The starting design was an antibody Fv against the RQC P-site tRNA stabilizing factor from Clostridia. It sat on the target mainly through its heavy chain, with CDR-H2 at the end of a helix and CDR-H3 across neighboring strands and loops.

Target: MRLDKFLKLSRLIKRRTVAKEACDKGMVSVNGKVAKAGDILKVGDIIEIDFGTRVIKAEVLDLKEHALKEDAEKMYRLI

Starting design: VH: QVQLKQSGPGLVQPSQSLSITCTVSGFSLTNNFVHWVRQSPGKGLEWLGVIYIKGPTDYNTPFTSRLSINKDNSKSQVFFKMNSLQSNDTAIYYCARAKFLSIYIFDYWGQGTLVTVSA VL: DILLTQSPVILSVSPGERVSFSCRASQSIDYYLHWYQQRTNGSPRLLIKYTNQLVSGIPSRFSGSGSGTDFTLSINSVESEDIADYYCQQTFSLPLTFGAGTKLELK

Backbone model:
Amino acid sequence: MRLDKFLKLSRLIKRRTVAKEACDKGMVSVNGKVAKAGDILKVGDIIEIDFGTRVIKAEVLDLKEHALKEDAEKMYRLI
Amino acid sequence: QVQLKQSGPGLVQPSQSLSITCTVSGFSLTNNFVHWVRQSPGKGLEWLGVIYIKGPTDYNTPFTSRLSINKDNSKSQVFFKMNSLQSNDTAIYYCARAKFLSIYIFDYWGQGTLVTVSA
Amino acid sequence: DILLTQSPVILSVSPGERVSFSCRASQSIDYYLHWYQQRTNGSPRLLIKYTNQLVSGIPSRFSGSGSGTDFTLSINSVESEDIADYYCQQTFSLPLTFGAGTKLELK
């Protein structure tokens, strides 16, 4: 699953345009490396997001597409 | 060691343009952010803008129409250009580095470039 | 824009004294407040990030505290090398803003 798609579906970044901007600005890392929006994620990957105002660190748990918003939070674990 | 080296002092005529080159060493522009800040007696330290790792920029609102920040990652250079200078633009101009996970905090600064805009 | 107000403008102290620098924000900035030192003819130098995190290589006599709108930088025993201007900076929102500074001088 692409990083930008994961960020949208998981709601780790709630707004779609903000998620794309964050990747394009280099504000997202995967496993310690600055990531691209098109990077392919694996279960167990560590995502870090630096908004300046806050930092989010999350582990990827589930890459299946879910229809329900309740299932979005199950896609990751906050660290 | 991390260094940011700026092009030398400038005397600029009113309504002309200012260009400063910030040459960096000890880090890569593909993994780090560069900001520009100026310091004047009238306004103190004033944030001007940032060039993000991937090339997008944010500018402080008063400068949006006349400021351009660009970079060349392979040459380790960041280019600052500001148009339409007036006497109140007289200041010391700095480039400064920020790291991932602290993208708005400046851990290394250039030596500064004194820019004087003649009356 | 978030205004940062530093006080006093000038601090005059004797070597070995404790000194405190005040920075107040016009709105809550949580803990997103950072401190810089600038010596005469020098560039700013980062001292403390995120209110109280001492930067590597900065002497342990420097400390920071506060939250929300009221923040303090402290030097527990001033040395002659600490003569400088001190600035606070917020990173809570763009545009990034700085305080006007406090000058530290020795008596």

All structures and binding effects described here were computed, not measured. Numbering is sequential along each chain; binder residues are marked heavy or light, and unmarked residues are the target's.

Heavy Y52, I53, K54 and P56 surrounded target K25, which formed a salt bridge with heavy D58. Heavy F100 lay across the target's strands, the CDR-H3 backbone hydrogen-bonded to D50, and light Y32 reached T53. Each mutant was made from the best design so far, called the template.

Heavy Y52D + I103K replaced a tyrosine resting against target K25 and an isoleucine touching M27, D50 and G52. This mutant was predicted to bind far less avidly than the template. It could not be placed reliably, perhaps because both edits put charges where uncharged side chains had lain against the target.

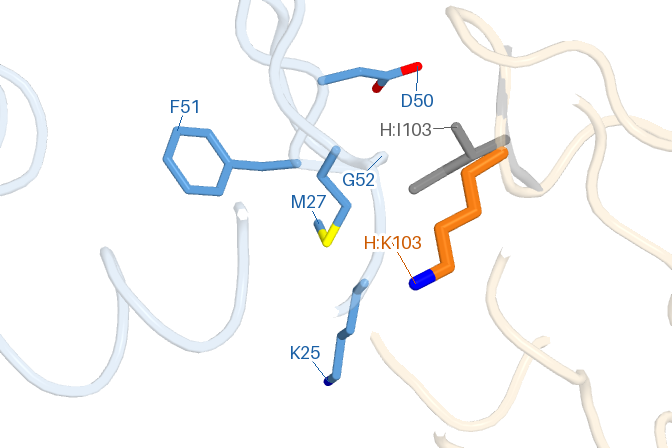
Heavy I103K overlaid on the template's pose, with the old side chain gray, the new one orange, and target residues including M27, D50 and G52 blue. Each close-up shows one of several predicted models, with close polar atoms joined by dashes; only those that persist from model to model count as bonds in the text.

Heavy F100Q + L101G removed the ring spanning M27, V28, S29, E48 and D50, and the leucine touching E48 and V55. The binder was expected to attach less firmly. Glutamine only grazed the patch, and glycine kept just the backbone hydrogen bond to D50, suggesting that nonpolar bulk mattered here.

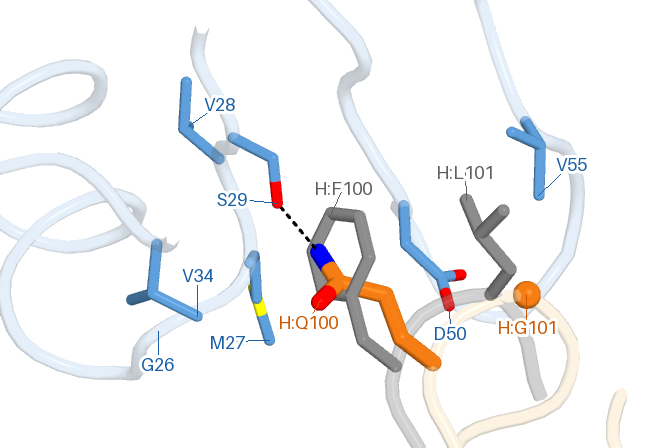
Heavy F100Q + L101G beside target M27, S29, D50 and V55.

Heavy D58N + F100L neutralized the salt-bridge partner of K25 and exchanged the same ring for leucine. The edits shifted predicted binding very unfavorably. No dependable pose emerged; the lost charge, the smaller hydrophobic surface or both could have been responsible.

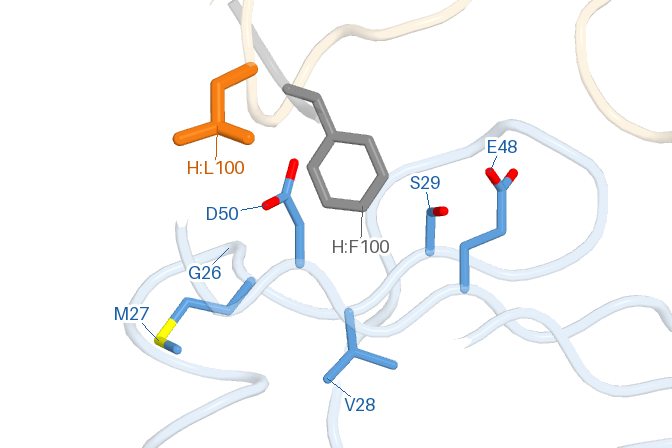
Heavy F100L with target M27, V28, S29, E48 and D50.

Heavy K54L + light Y32F changed a lysine lying against D24, K25 and G26, and a tyrosine that touched T53 and R54 and hydrogen-bonded to the T53 backbone. The modelled interaction benefited, and this mutant became the template. Leucine kept the lysine's contacts and added K36, while phenylalanine retained only packing against T53. Removing a positive charge near K25 and K36 plausibly helped, though neither edit was tested alone.

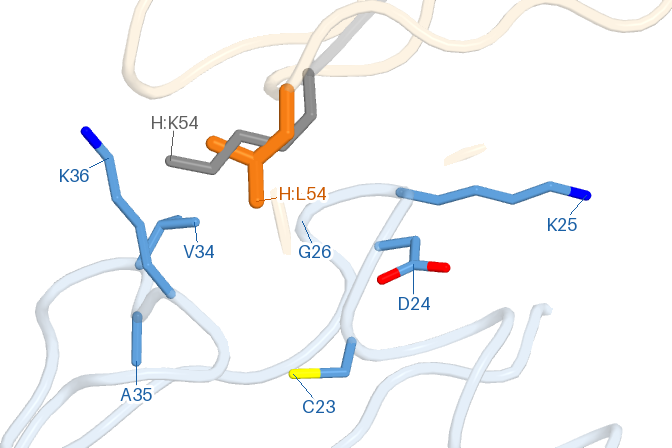
Heavy K54L among target D24, K25, G26 and K36.

Heavy S102G + Y104P altered a serine whose backbone bonded to D50 and a tyrosine resting on G52. The binder's hold was predicted to loosen greatly. Its placement was uncertain. Flexible glycine and constrained proline may have disturbed the loop shape that presented the backbone to D50.

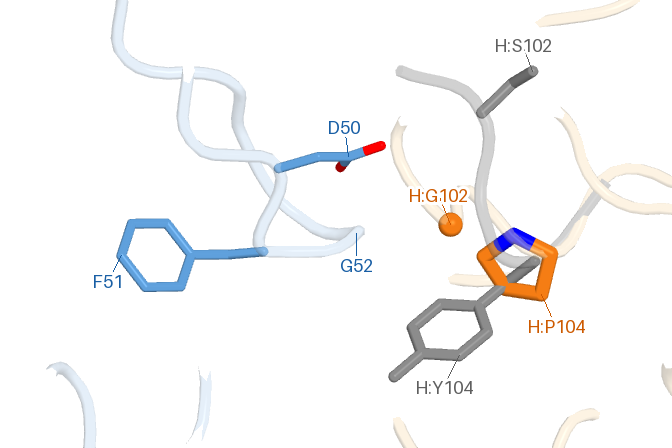
Heavy S102G + Y104P overlaid on the template's pose, near target D50, F51 and G52.

Heavy L54Q + F100S put polar residues in place of the leucine reaching from D24 to K36 and the ring over the strands. Computed association was strongly disfavored relative to the template. No convincing arrangement was found, consistent with a loss of nonpolar surface in both loops.

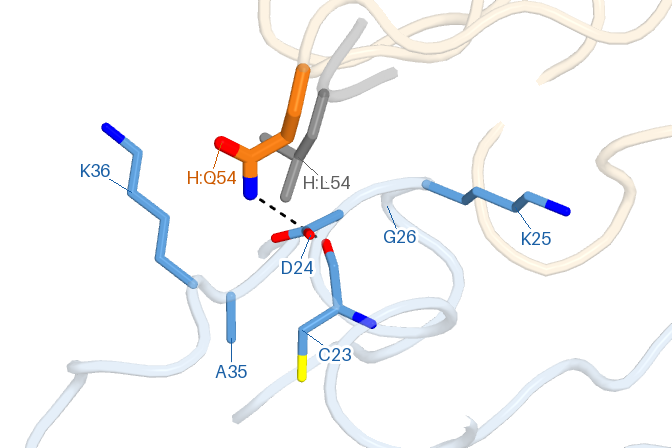
Heavy L54Q near target D24, K25, G26 and K36.

Heavy D58W + I103R replaced the aspartate paired with K25 and the isoleucine against M27, D50 and G52. The mutant was expected to bind far less avidly. It had no well-defined pose; tryptophan could not supply a salt bridge, and either large residue may have crowded the interface.

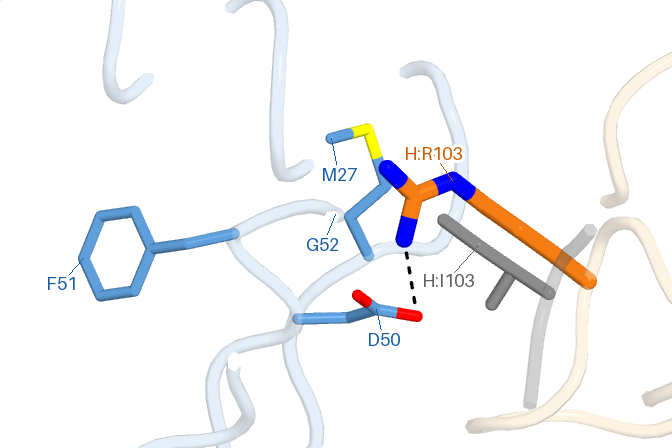
Heavy I103R beside target M27, D50, F51 and G52.

Heavy D58I + I103V placed branched aliphatic residues at those same sites. Predicted attachment was much less firm. Isoleucine merely brushed K25, and valine touched M27 and D50, with a backbone bond to the latter, but missed G52. Heavy F33 and Y52 gained contact with target M27, while heavy F100 lost E48 and D50. The missing salt bridge and altered CDR-H3 packing were both plausible causes.

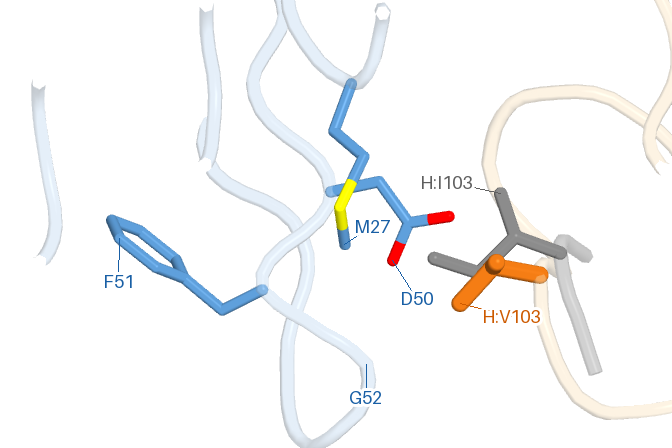
Heavy I103V with target M27, D50, F51 and G52.

Heavy D58P + light F32W exchanged the partner of K25 for proline and enlarged the ring against T53. Modelled binding shifted sharply for the worse. Without a trustworthy pose, the likely cost of losing the salt bridge could not be separated from any effect of the larger ring.

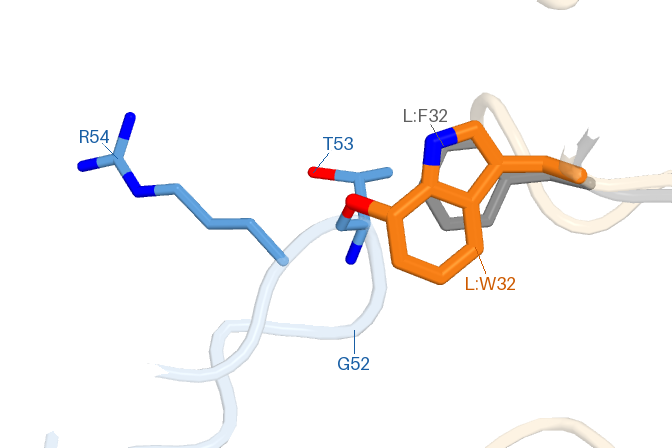
Light F32W near target G52, T53 and R54.

Heavy F100N + light F32Y replaced the ring over the strands and restored the original tyrosine beside T53. The predicted interaction suffered badly. Asparagine hydrogen-bonded to S29, and tyrosine regained its bond to the T53 backbone, but these bonds apparently could not replace broad aromatic packing.

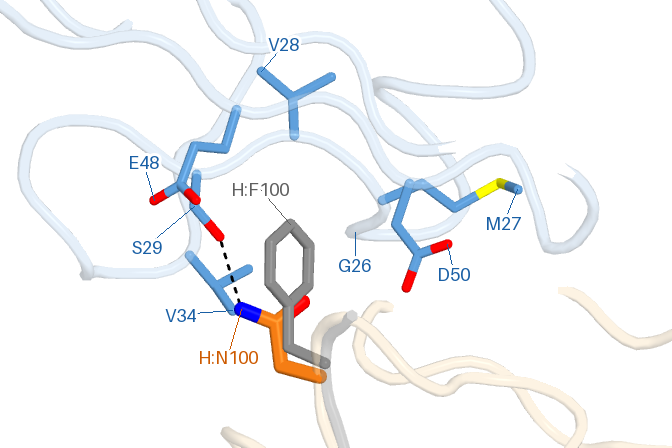
Heavy F100N with target M27, V28, S29, E48 and D50.

Heavy T30S + D58G trimmed a threonine that skimmed V34 and deleted the side chain paired with K25. The hold was expected to loosen. Neither new residue kept a consistent target contact, and the salt bridge was probably the greater loss.

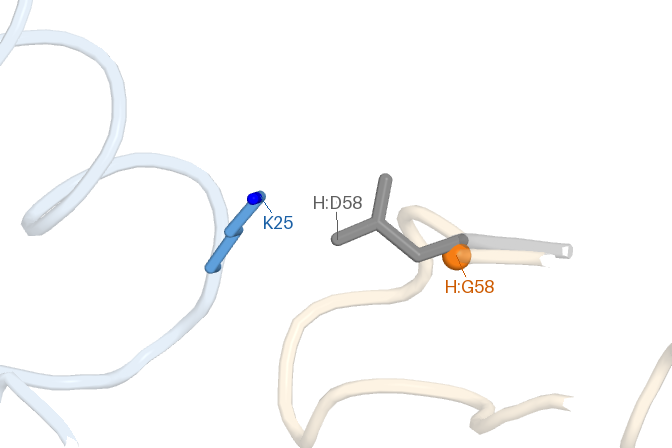
Heavy D58G beside target K25.

Heavy S102N + I103L changed the serine bonded through its backbone to D50 and the isoleucine touching M27, D50 and G52. Predicted association was favored, making this mutant the template. Both new residues made backbone hydrogen bonds to D50, and leucine lay against G52. Elsewhere, heavy Y52 reached M27 and heavy L54 gained a backbone bond with K25. The loops may have seated better, although the edits' contributions were not separated.

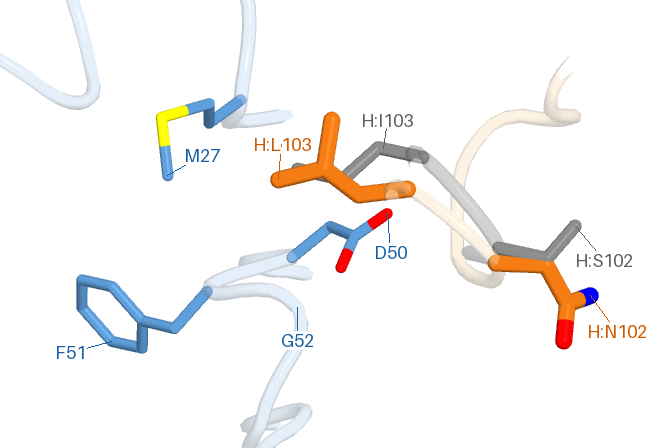
Heavy S102N + I103L near target M27, D50, F51 and G52.

Heavy Y52T + D58A shortened the tyrosine against K25 and M27 and the aspartate paired with K25. The mutant was predicted to bind far less avidly than the template. It could not be positioned with confidence, possibly because K25 had lost both its aromatic neighbor and its countercharge.

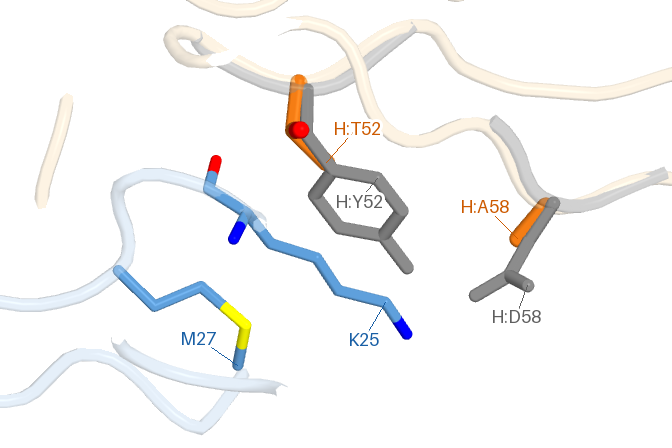
Heavy Y52T + D58A overlaid on the template's pose, with target K25 and M27.

Heavy L54P + light Y50F altered the leucine touching D24, K25, G26 and K36, and a tyrosine that grazed G52. The binder was expected to attach much less firmly. Proline lost K36 and the backbone bond to K25, and phenylalanine made no lasting contact. Heavy I53 also lost its bond to K25 and heavy P56 left D24, though heavy L103 gained packing against M27 and D50. Proline's lack of a backbone NH offered a likely explanation.

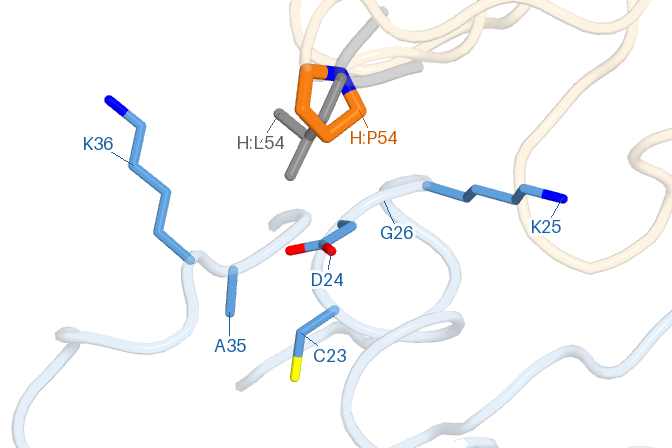
Heavy L54P among target D24, K25, G26 and K36.

Heavy Y104K + light F92Y replaced the tyrosine on G52 and a phenylalanine in faint contact with T53. The edits shifted computed binding unfavorably. Both contacts persisted, while heavy L103 gained packing against M27 and D50 and heavy Y52 lost M27. These changes did not explain the result.

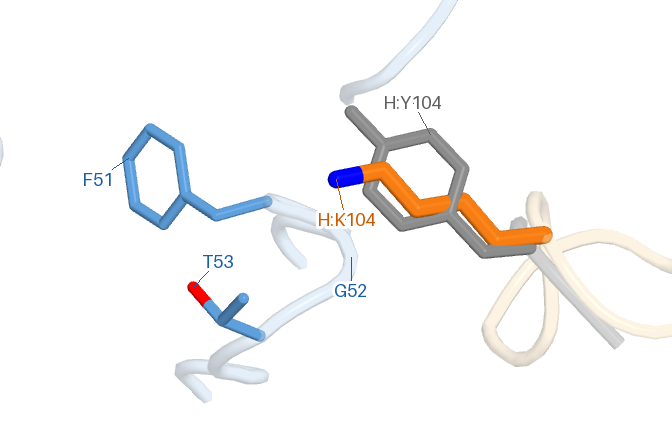
Heavy Y104K beside target F51, G52 and T53.

Heavy T30M + P56R changed the threonine skimming V34 and the proline against D24 and K25. The modelled interaction suffered severely. Methionine still only brushed V34. Arginine kept the proline's contacts and added a salt bridge to D24, but heavy L54 lost K36 and heavy Y52 lost M27. Proline's rigidity may have mattered more than the new charge pair.

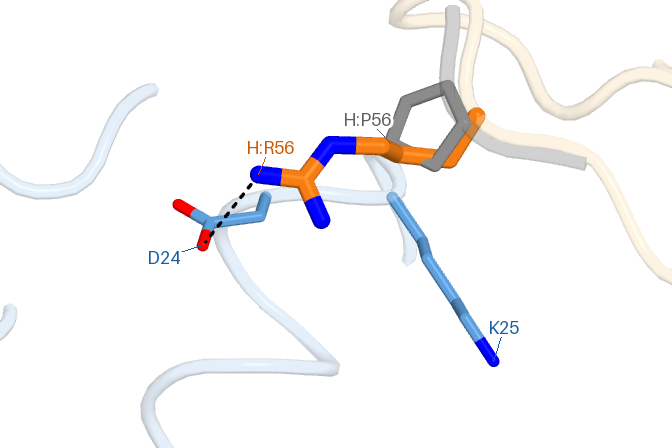
Heavy P56R with target D24 and K25.

Heavy Y104L + light F32L substituted leucines for the rings against G52 and T53. The hold was predicted to tighten, and this mutant became the template. Both contacts survived; heavy L103 gained packing against D50, and heavy Y52 lost M27. Smaller nonpolar residues may have fitted this target loop better, though the contacts gave no clear reason.

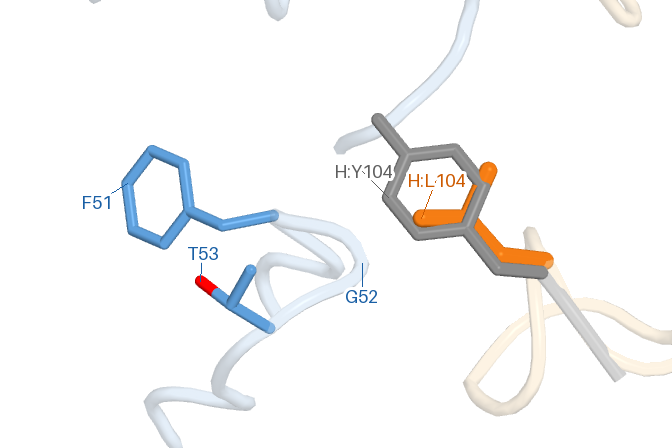
Heavy Y104L near target F51, G52 and T53.

Heavy Y52R + F100V replaced the tyrosine against K25 and the ring over the strands, which by then also touched V34. Predicted association was strongly disfavored. No reliable pose was obtained. Arginine may have repelled K25, and valine was probably too small to cover the patch.

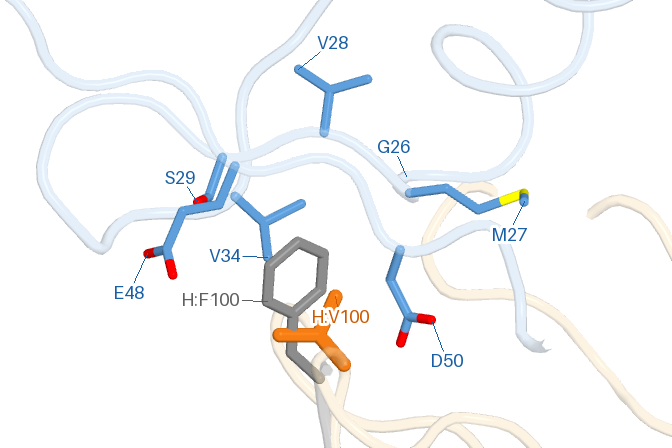
Heavy F100V overlaid on the template's pose, with target M27, S29, V34, E48 and D50.

The best design carried heavy K54L + S102N + I103L + Y104L + light Y32L. It had a confidently modelled interface and was predicted to bind far better than the starting design.

Final design: VH: QVQLKQSGPGLVQPSQSLSITCTVSGFSLTNNFVHWVRQSPGKGLEWLGVIYILGPTDYNTPFTSRLSINKDNSKSQVFFKMNSLQSNDTAIYYCARAKFLNLLIFDYWGQGTLVTVSA VL: DILLTQSPVILSVSPGERVSFSCRASQSIDYLLHWYQQRTNGSPRLLIKYTNQLVSGIPSRFSGSGSGTDFTLSINSVESEDIADYYCQQTFSLPLTFGAGTKLELK

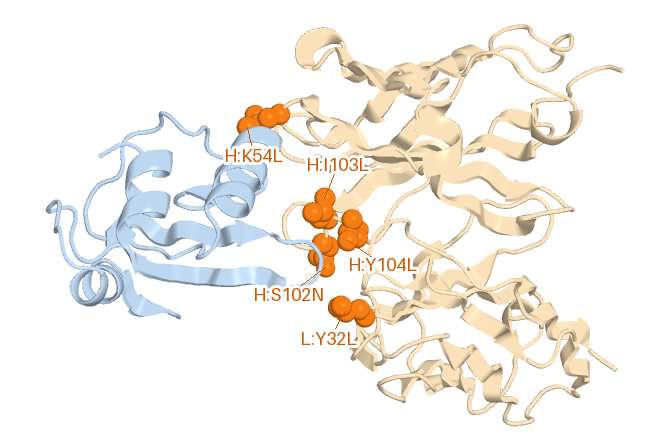
The final complex, with the target pale blue, the binder pale orange, and side chains that differ from the start as orange spheres.

The predictions favored a binder anchored at target K25 and across the nearby strands. Around K25, they favored an acidic residue at heavy 58, tyrosine at heavy 52, proline at heavy 56, and nonpolar residues at heavy 53 and 54 that could make backbone hydrogen bonds. Over the strands, they favored a broad aromatic ring at heavy 100, followed by leucine, asparagine and leucine at heavy 101 to 103, with their backbone bonded to D50. Against G52 and T53, leucines at heavy 104 and light 32 were preferred to aromatic rings.

Because edits came in pairs, these individual preferences remained inferences. Still, every mutant lacking heavy D58 or heavy F100 had weaker predicted binding. The predictions also argued against charges at heavy 52, 56, 103 or 104, proline at heavy 54 or 104, and trading broad packing or loop shape for an isolated polar contact.